The starting design is a nanobody that sits against ADP-ribose pyrophosphatase from Dehalococcoides, using all three CDRs and part of its framework. Every structure here is a prediction, and every statement about binding is inferred from those structures, never measured.

Target: MVEKILSSHYIYCGNLVKLRKVTVELPSGKTAPRELVEHNPCVVVVALDTDGKLLMVKQYRLAAAQDMLELVAGSMDRGETPEESTRRELREEAGYKPNTLRRLGGFYSSPGFLTEYLYVLVATDLEYAPLTAEDTEDIEVFRYTPAEVKAMIANQQITDSKTLAGLMLYFSQTSG

Starting nanobody: EVQLVESGGGLVQAGGSLRLSCVASGITSGLPYMAWYRQPPGNERDWVATIGLLSTDYADSVKGRFTVSRDNAKNTLYLQMNSLEPEDTATYYCWDMIRDIWGQGTLVTVSS

The two are predicted to dock like this:
Amino acid sequence: MVEKILSSHYIYCGNLVKLRKVTVELPSGKTAPRELVEHNPCVVVVALDTDGKLLMVKQYRLAAAQDMLELVAGSMDRGETPEESTRRELREEAGYKPNTLRRLGGFYSSPGFLTEYLYVLVATDLEYAPLTAEDTEDIEVFRYTPAEVKAMIANQQITDSKTLAGLMLYFSQTSG
Amino acid sequence: EVQLVESGGGLVQAGGSLRLSCVASGITSGLPYMAWYRQPPGNERDWVATIGLLSTDYADSVKGRFTVSRDNAKNTLYLQMNSLEPEDTATYYCWDMIRDIWGQGTLVTVSS
């Protein structure tokens, strides 16, 4: 059932997110307020080396006040396809160009208030071809076997939601 | 099966207007993140506009002349093109970015 936007007002417009308050008309004819955060789509990358190990990164996350172990991920730039964004992000964060990409699917991170949709891609046939980016200076790269990653999930060592969702999609398609 | 069908292309004189439509069939969940691209003759596809839930973004070359909109009740995406120039001649495609589905394209020819 569709909600009709009656009015909308931006509270904050930043480089990454925009916050707005919206008044909607419900199917019943009643009105309701919505608080929405606009965010570009993103990619989340399950990257595998020739040994079948997953590439992961560790970086400080201010919103969680800690270093977090994550899959490579990032916001899509204007006009990028998910594949273009994945090639750029993997080169920037992990230093590798994927010569083979496959889409697994995607998900909304928090659709109750956030417009962010994340594409999940598998990246293989990795070639060392880094790109320099300012925001990747403090990113460490790690390689883990699938068994090690599953153990880290079970032991609460991975708590980033996009990483858990991407890994769940990957493991659900590779275990039968 | 989900399909996108563009329409509304044609021949128009410079300075004129056209409204393109992109109708999605085989879905019930709406069109939350869509884009328009165009392919000029002999060239690669160029991004034209993106529409998300509440926001729009445009390539600099069309900003102020083109307006993207969506009617979720009809599962239809629109591109209103005003003040057309010969450089706008291209095949125009809609793209469902979530489902990774492209339409077949509709040709727009702008004569001088």

Residues are numbered sequentially along each chain, not by an antibody scheme. CDR1 rests on the target's P41, while CDR2 reaches its R20, L36 and T115. The nanobody's Y37, W47, D57 and Y58 gather around the target loop carrying R78 and G79. CDR3 lies against the target's T81, P82, R103, Y117 and Y119. Each candidate alters the nanobody and is compared with the best design so far.

## Candidate 1: M97D

With M97D in CDR3, predicted binding is reduced. M97 makes a backbone hydrogen bond to the target's Y119, but the candidate has no reliable pose. Aspartate could offer the same backbone bond, so the side chain is the likely problem.

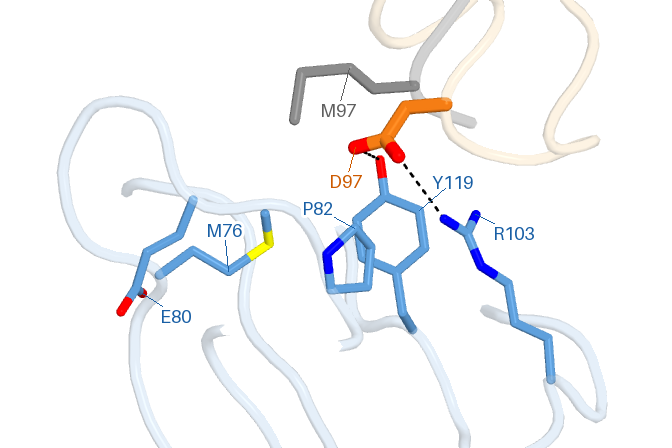
M97D near the target's M76, E80 and Y119, with the old side chain gray, the new one orange and target residues blue. Each close-up shows one of several predicted models, with close polar atoms joined by dashes; the text follows the consensus of the predictions, so the two can differ.

## Candidate 2: Y33P

Y33P leaves predicted binding unchanged. In CDR1, tyrosine packs against the target's P41, whereas proline only grazes its Y108. The nanobody's L53 and W95 also let go of the target's T115 and T81. The aromatic ring appears dispensable.

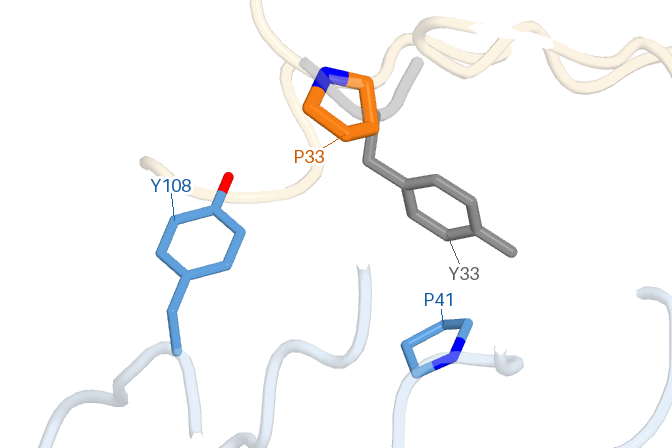
Y33P with the target's P41 and Y108.

## Candidate 3: Y33D+I98E

Y33D+I98E reduces predicted binding. Y33 lies on the target's P41, while I98 in CDR3 packs against its Y117 and bonds to its Y119 through the backbone. With both replaced, the pose is uncertain. Acids may suit these ring surfaces poorly, though neither substitution can be blamed alone.

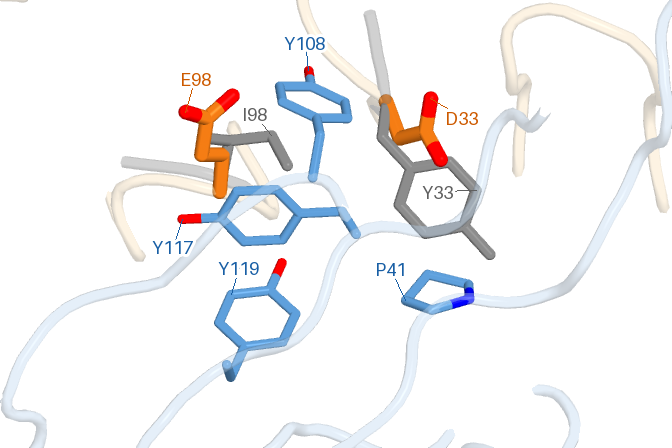
Y33D+I98E laid onto the earlier design's pose, with the target's P41, Y108, Y117 and Y119.

## Candidate 4: W95N

Predicted binding holds steady with W95N. The CDR3 tryptophan covers the target's T81 and P82, while asparagine finds no lasting contact. Despite its size, the ring seems to contribute little.

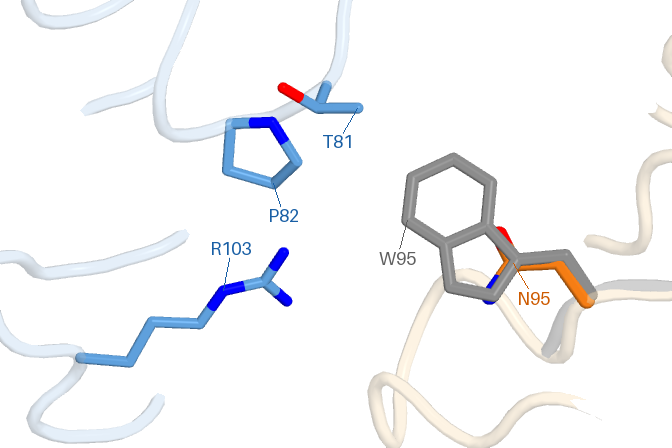
W95N with the target's T81, P82 and R103.

## Candidate 5: D57S

D57S makes no real difference to predicted binding. In CDR2, serine still packs against the target's R78 but cannot form aspartate's salt bridge. That charge pair looks optional, perhaps because other nanobody residues also hold this loop.

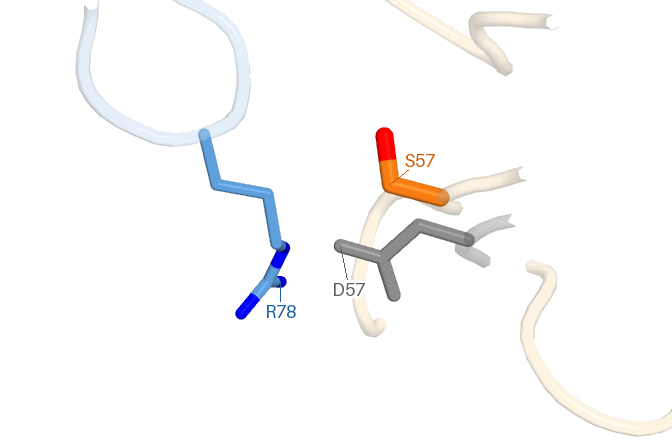
D57S beside the target's R78.

## Candidate 6: D100S

For D100S, predicted binding is reduced. D100 in CDR3 packs against the target's R103 and forms a salt bridge with it, while sitting near the target's like-charged E83. The serine candidate has no dependable pose, possibly because it gives up these contacts and offers little in return.

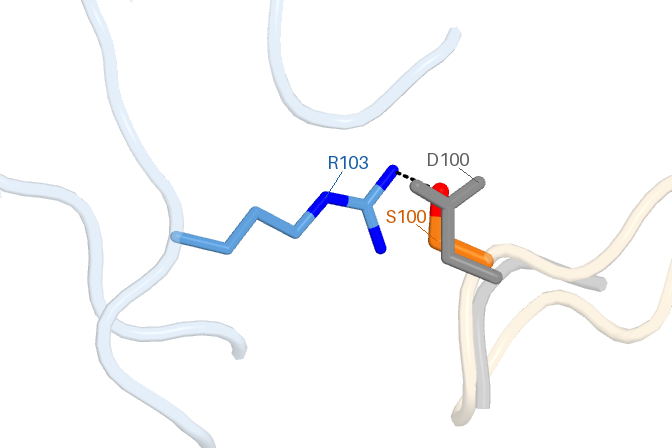
D100S beside the target's R103.

## Candidate 7: P32I

After P32I, predicted binding is unchanged. Proline and isoleucine both just brush the target's Y108, suggesting that this CDR1 position is peripheral.

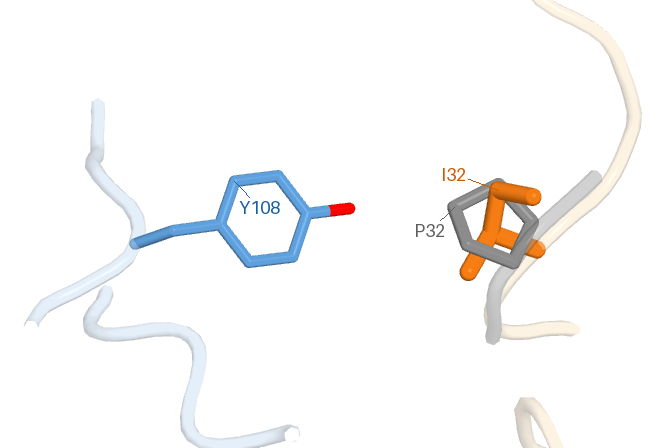
P32I beside the target's Y108.

## Candidate 8: D57Q+D100E

Predicted binding is reduced by D57Q+D100E. The original aspartates pair with the target's R78 and R103, and the candidate settles into no clear pose. Since D57S is tolerated, suspicion falls on position 100, but glutamine at 57 could have a cost of its own.

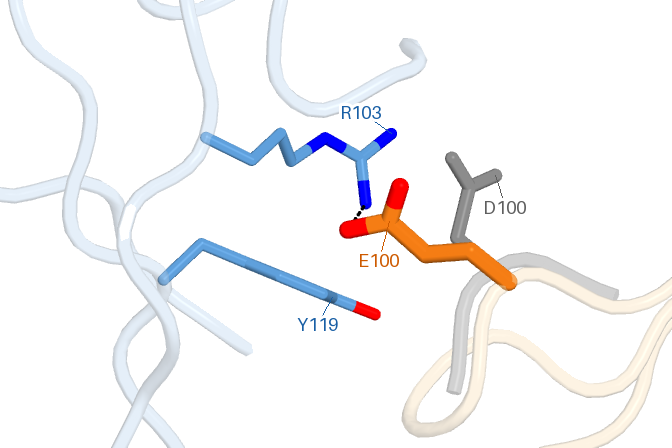
D100E with the target's R103 and Y119.

## Candidate 9: L54V+I98W

L54V+I98W lowers predicted binding. L54 in CDR2 packs against the target's R20 and L36, and I98 against its Y117. One side chain shrinks, the other grows, and the resulting pose is too uncertain to show which matters.

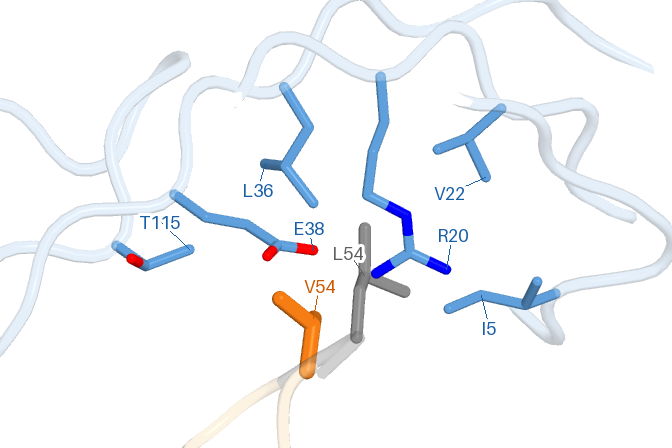
L54V among the target's I5, R20, L36 and E38.

## Candidate 10: D100Y

With D100Y, predicted binding is improved. Tyrosine gives up the salt bridge, but packs against the target's P82, R103 and Y119 and hydrogen bonds to its E83. A likely repulsion thus becomes a favorable contact, and the ring covers surface that serine or glutamate probably cannot. In CDR2, L53 shifts from the target's T115 to its I5. D100Y is carried forward.

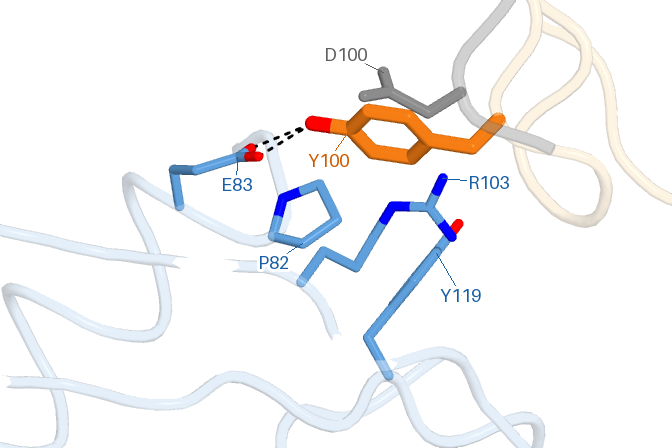
D100Y among the target's P82, E83, R103 and Y119.

## Candidate 11: G52L

G52L improves predicted binding. Glycine makes no steady contact from this CDR2 position, whereas leucine reaches the target's P41, plausibly filling a gap with nonpolar surface. The nanobody's Y33 gains packing against the target's T115, although L54 loses a backbone hydrogen bond to the target's R20. G52L joins D100Y in the best design so far.

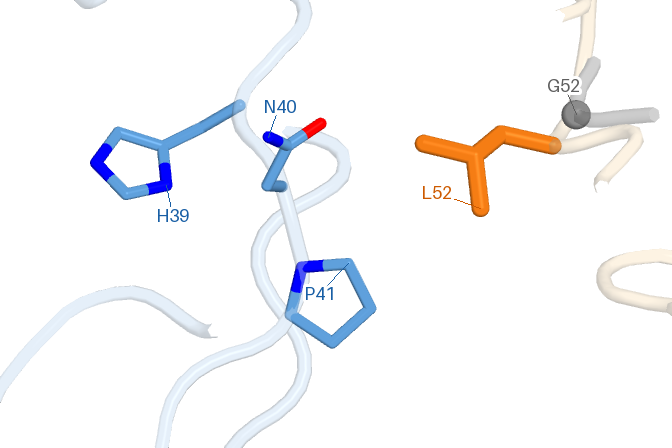
G52L beside the target's H39, N40 and P41.

## Candidate 12: L54Y

Predicted binding is sharply reduced with L54Y. Tyrosine keeps leucine's packing against the target's I5 and R20 and adds its L36 and T115, while the nanobody's Y33 moves from the target's T115 to its P41. These contacts do not explain the drop. The ring may fit poorly despite touching more.

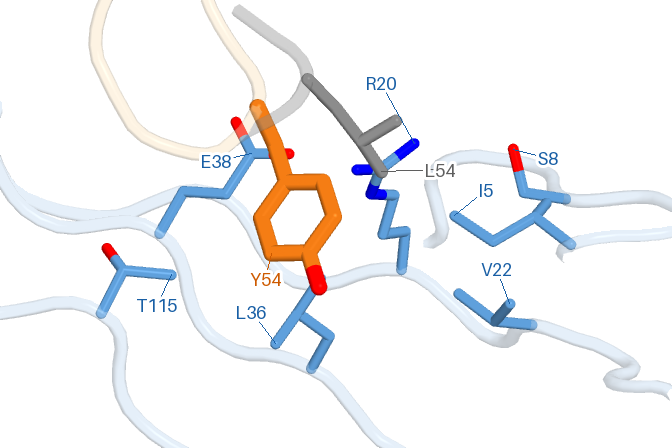
L54Y among the target's I5, R20, L36 and T115.

## Candidate 13: S55N

S55N leaves predicted binding about where it was. Serine in CDR2 hydrogen bonds to the target's Y10 and E38, while asparagine only skims those residues and R20. The contacts do not reveal why losing the bonds costs so little.

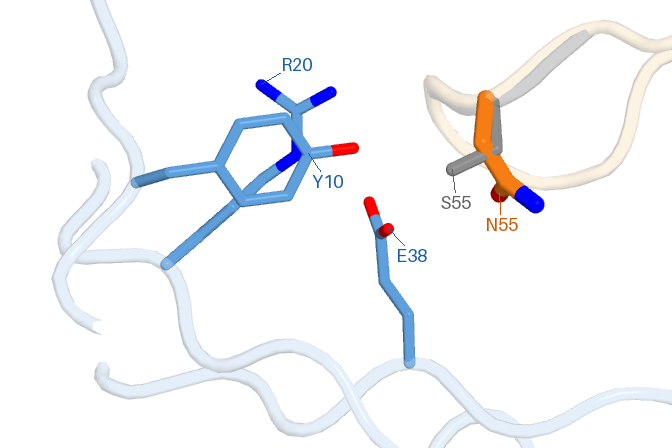
S55N with the target's Y10, R20 and E38.

## Candidate 14: M97R

With M97R, predicted binding is greatly reduced. The backbone bond to the target's Y119 survives, but the nanobody's Y100 loses its hydrogen bond to the target's E83, and Y33 leaves the target's T115. Together with M97D, this suggests that the site near the target's M76 prefers a nonpolar side chain to either charge.

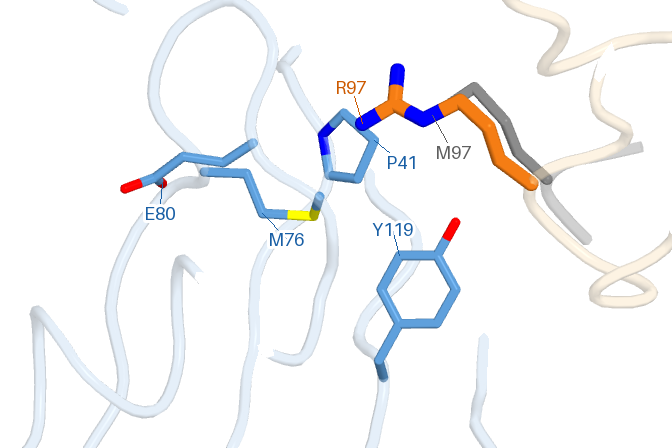
M97R with the target's P41, M76, E80 and Y119.

## Candidate 15: Y33L+L54I

Predicted binding is improved by Y33L+L54I. Y33 packs against the target's Y108 and T115 and hydrogen bonds to the T115 backbone; leucine rests on the target's P41 instead. I54 keeps the contacts with the target's I5 and R20, adds its L36, and makes a backbone hydrogen bond to its E38. The neighboring S55 gains hydrogen bonds to the target's R20 and E38.

CDR2 seems to seat more closely against the target's strands, though neither substitution can take the credit alone. Both are carried forward.

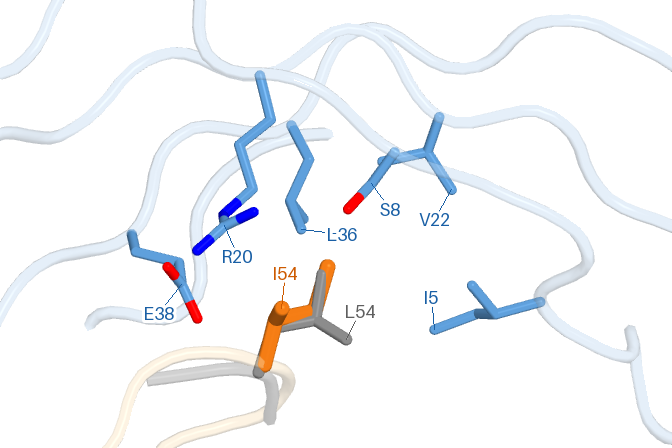
L54I among the target's I5, R20, L36 and E38.

## Candidate 16: L33G

L33G reduces predicted binding. Leucine's packing against the target's P41 disappears, and glycine makes no stable contact, although the nanobody's M97 now reaches that proline. Since tyrosine, proline and leucine are all workable at 33, the position may need some nonpolar bulk or a less flexible backbone.

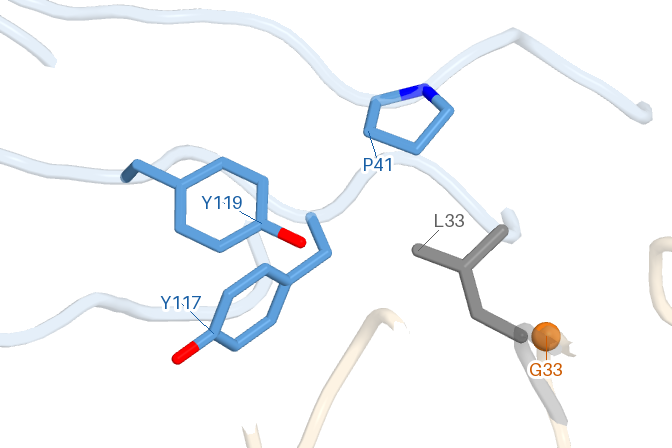
L33G with the target's P41, Y117 and Y119.

## Candidate 17: Y58R

Predicted binding is unchanged by Y58R. Both residues hydrogen bond to the target's R78 through their own backbone, which probably explains why this CDR2 position accepts such a different side chain.

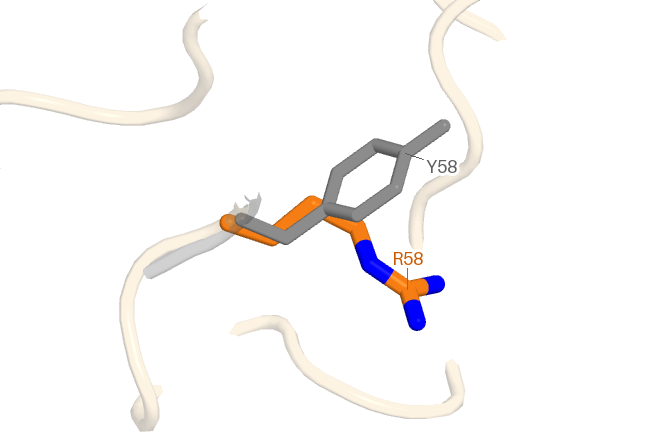
Y58R, with no target residue close enough to be drawn.

## Candidate 18: L53A

With L53A, predicted binding is reduced. Leucine packs against the target's I5 and L36, while alanine scarcely reaches its T115. The nanobody's I54 loses its bond to the target's E38, and S55 its bonds to the target's Y10 and R20. L53 may therefore help position the rest of CDR2.

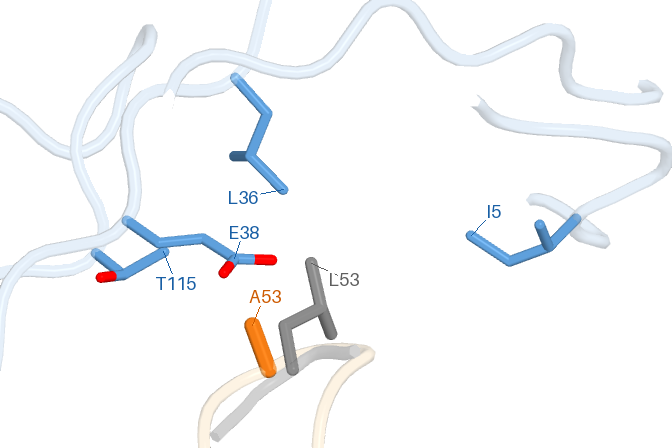
L53A with the target's I5, L36, E38 and T115.

## What this target wants

The best design overall is candidate 15, carrying Y33L+G52L+L54I+D100Y. Its predicted binding is greatly improved over the start, with moderate confidence in the modelled interface.

Final nanobody: EVQLVESGGGLVQAGGSLRLSCVASGITSGLPLMAWYRQPPGNERDWVATILLISTDYADSVKGRFTVSRDNAKNTLYLQMNSLEPEDTATYYCWDMIRYIWGQGTLVTVSS

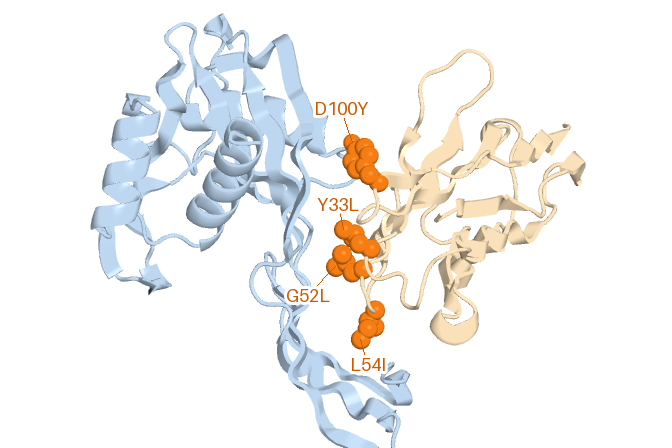
The final complex, with the target pale blue, the nanobody pale orange and the side chains that differ from the start as orange spheres.

The predictions favor an aliphatic stretch in CDR2. L52 ends up against the target's E38, while L53 and I54 cover its I5 and L36. In CDR1, they favor a nonpolar residue at 33, with leucine resting on the target's P41.

In CDR3, they favor tyrosine at 100, where it can pack against the target's P82, R103 and Y119 and hydrogen bond to its E83. Methionine is preferred at 97. I98, on the target's Y117, is the cautious choice, though it is only ever changed alongside another residue. The nanobody's Y37 and W47 hold the target's R78 and G79 in both the starting and final designs, but their importance is untested.

Nanobody positions 32, 55, 57, 58 and 95 each tolerate a substitution without a predicted gain. The predictions argue against a charge at 97, tyrosine at 54, and cutting back to glycine at 33, alanine at 53 or serine at 100.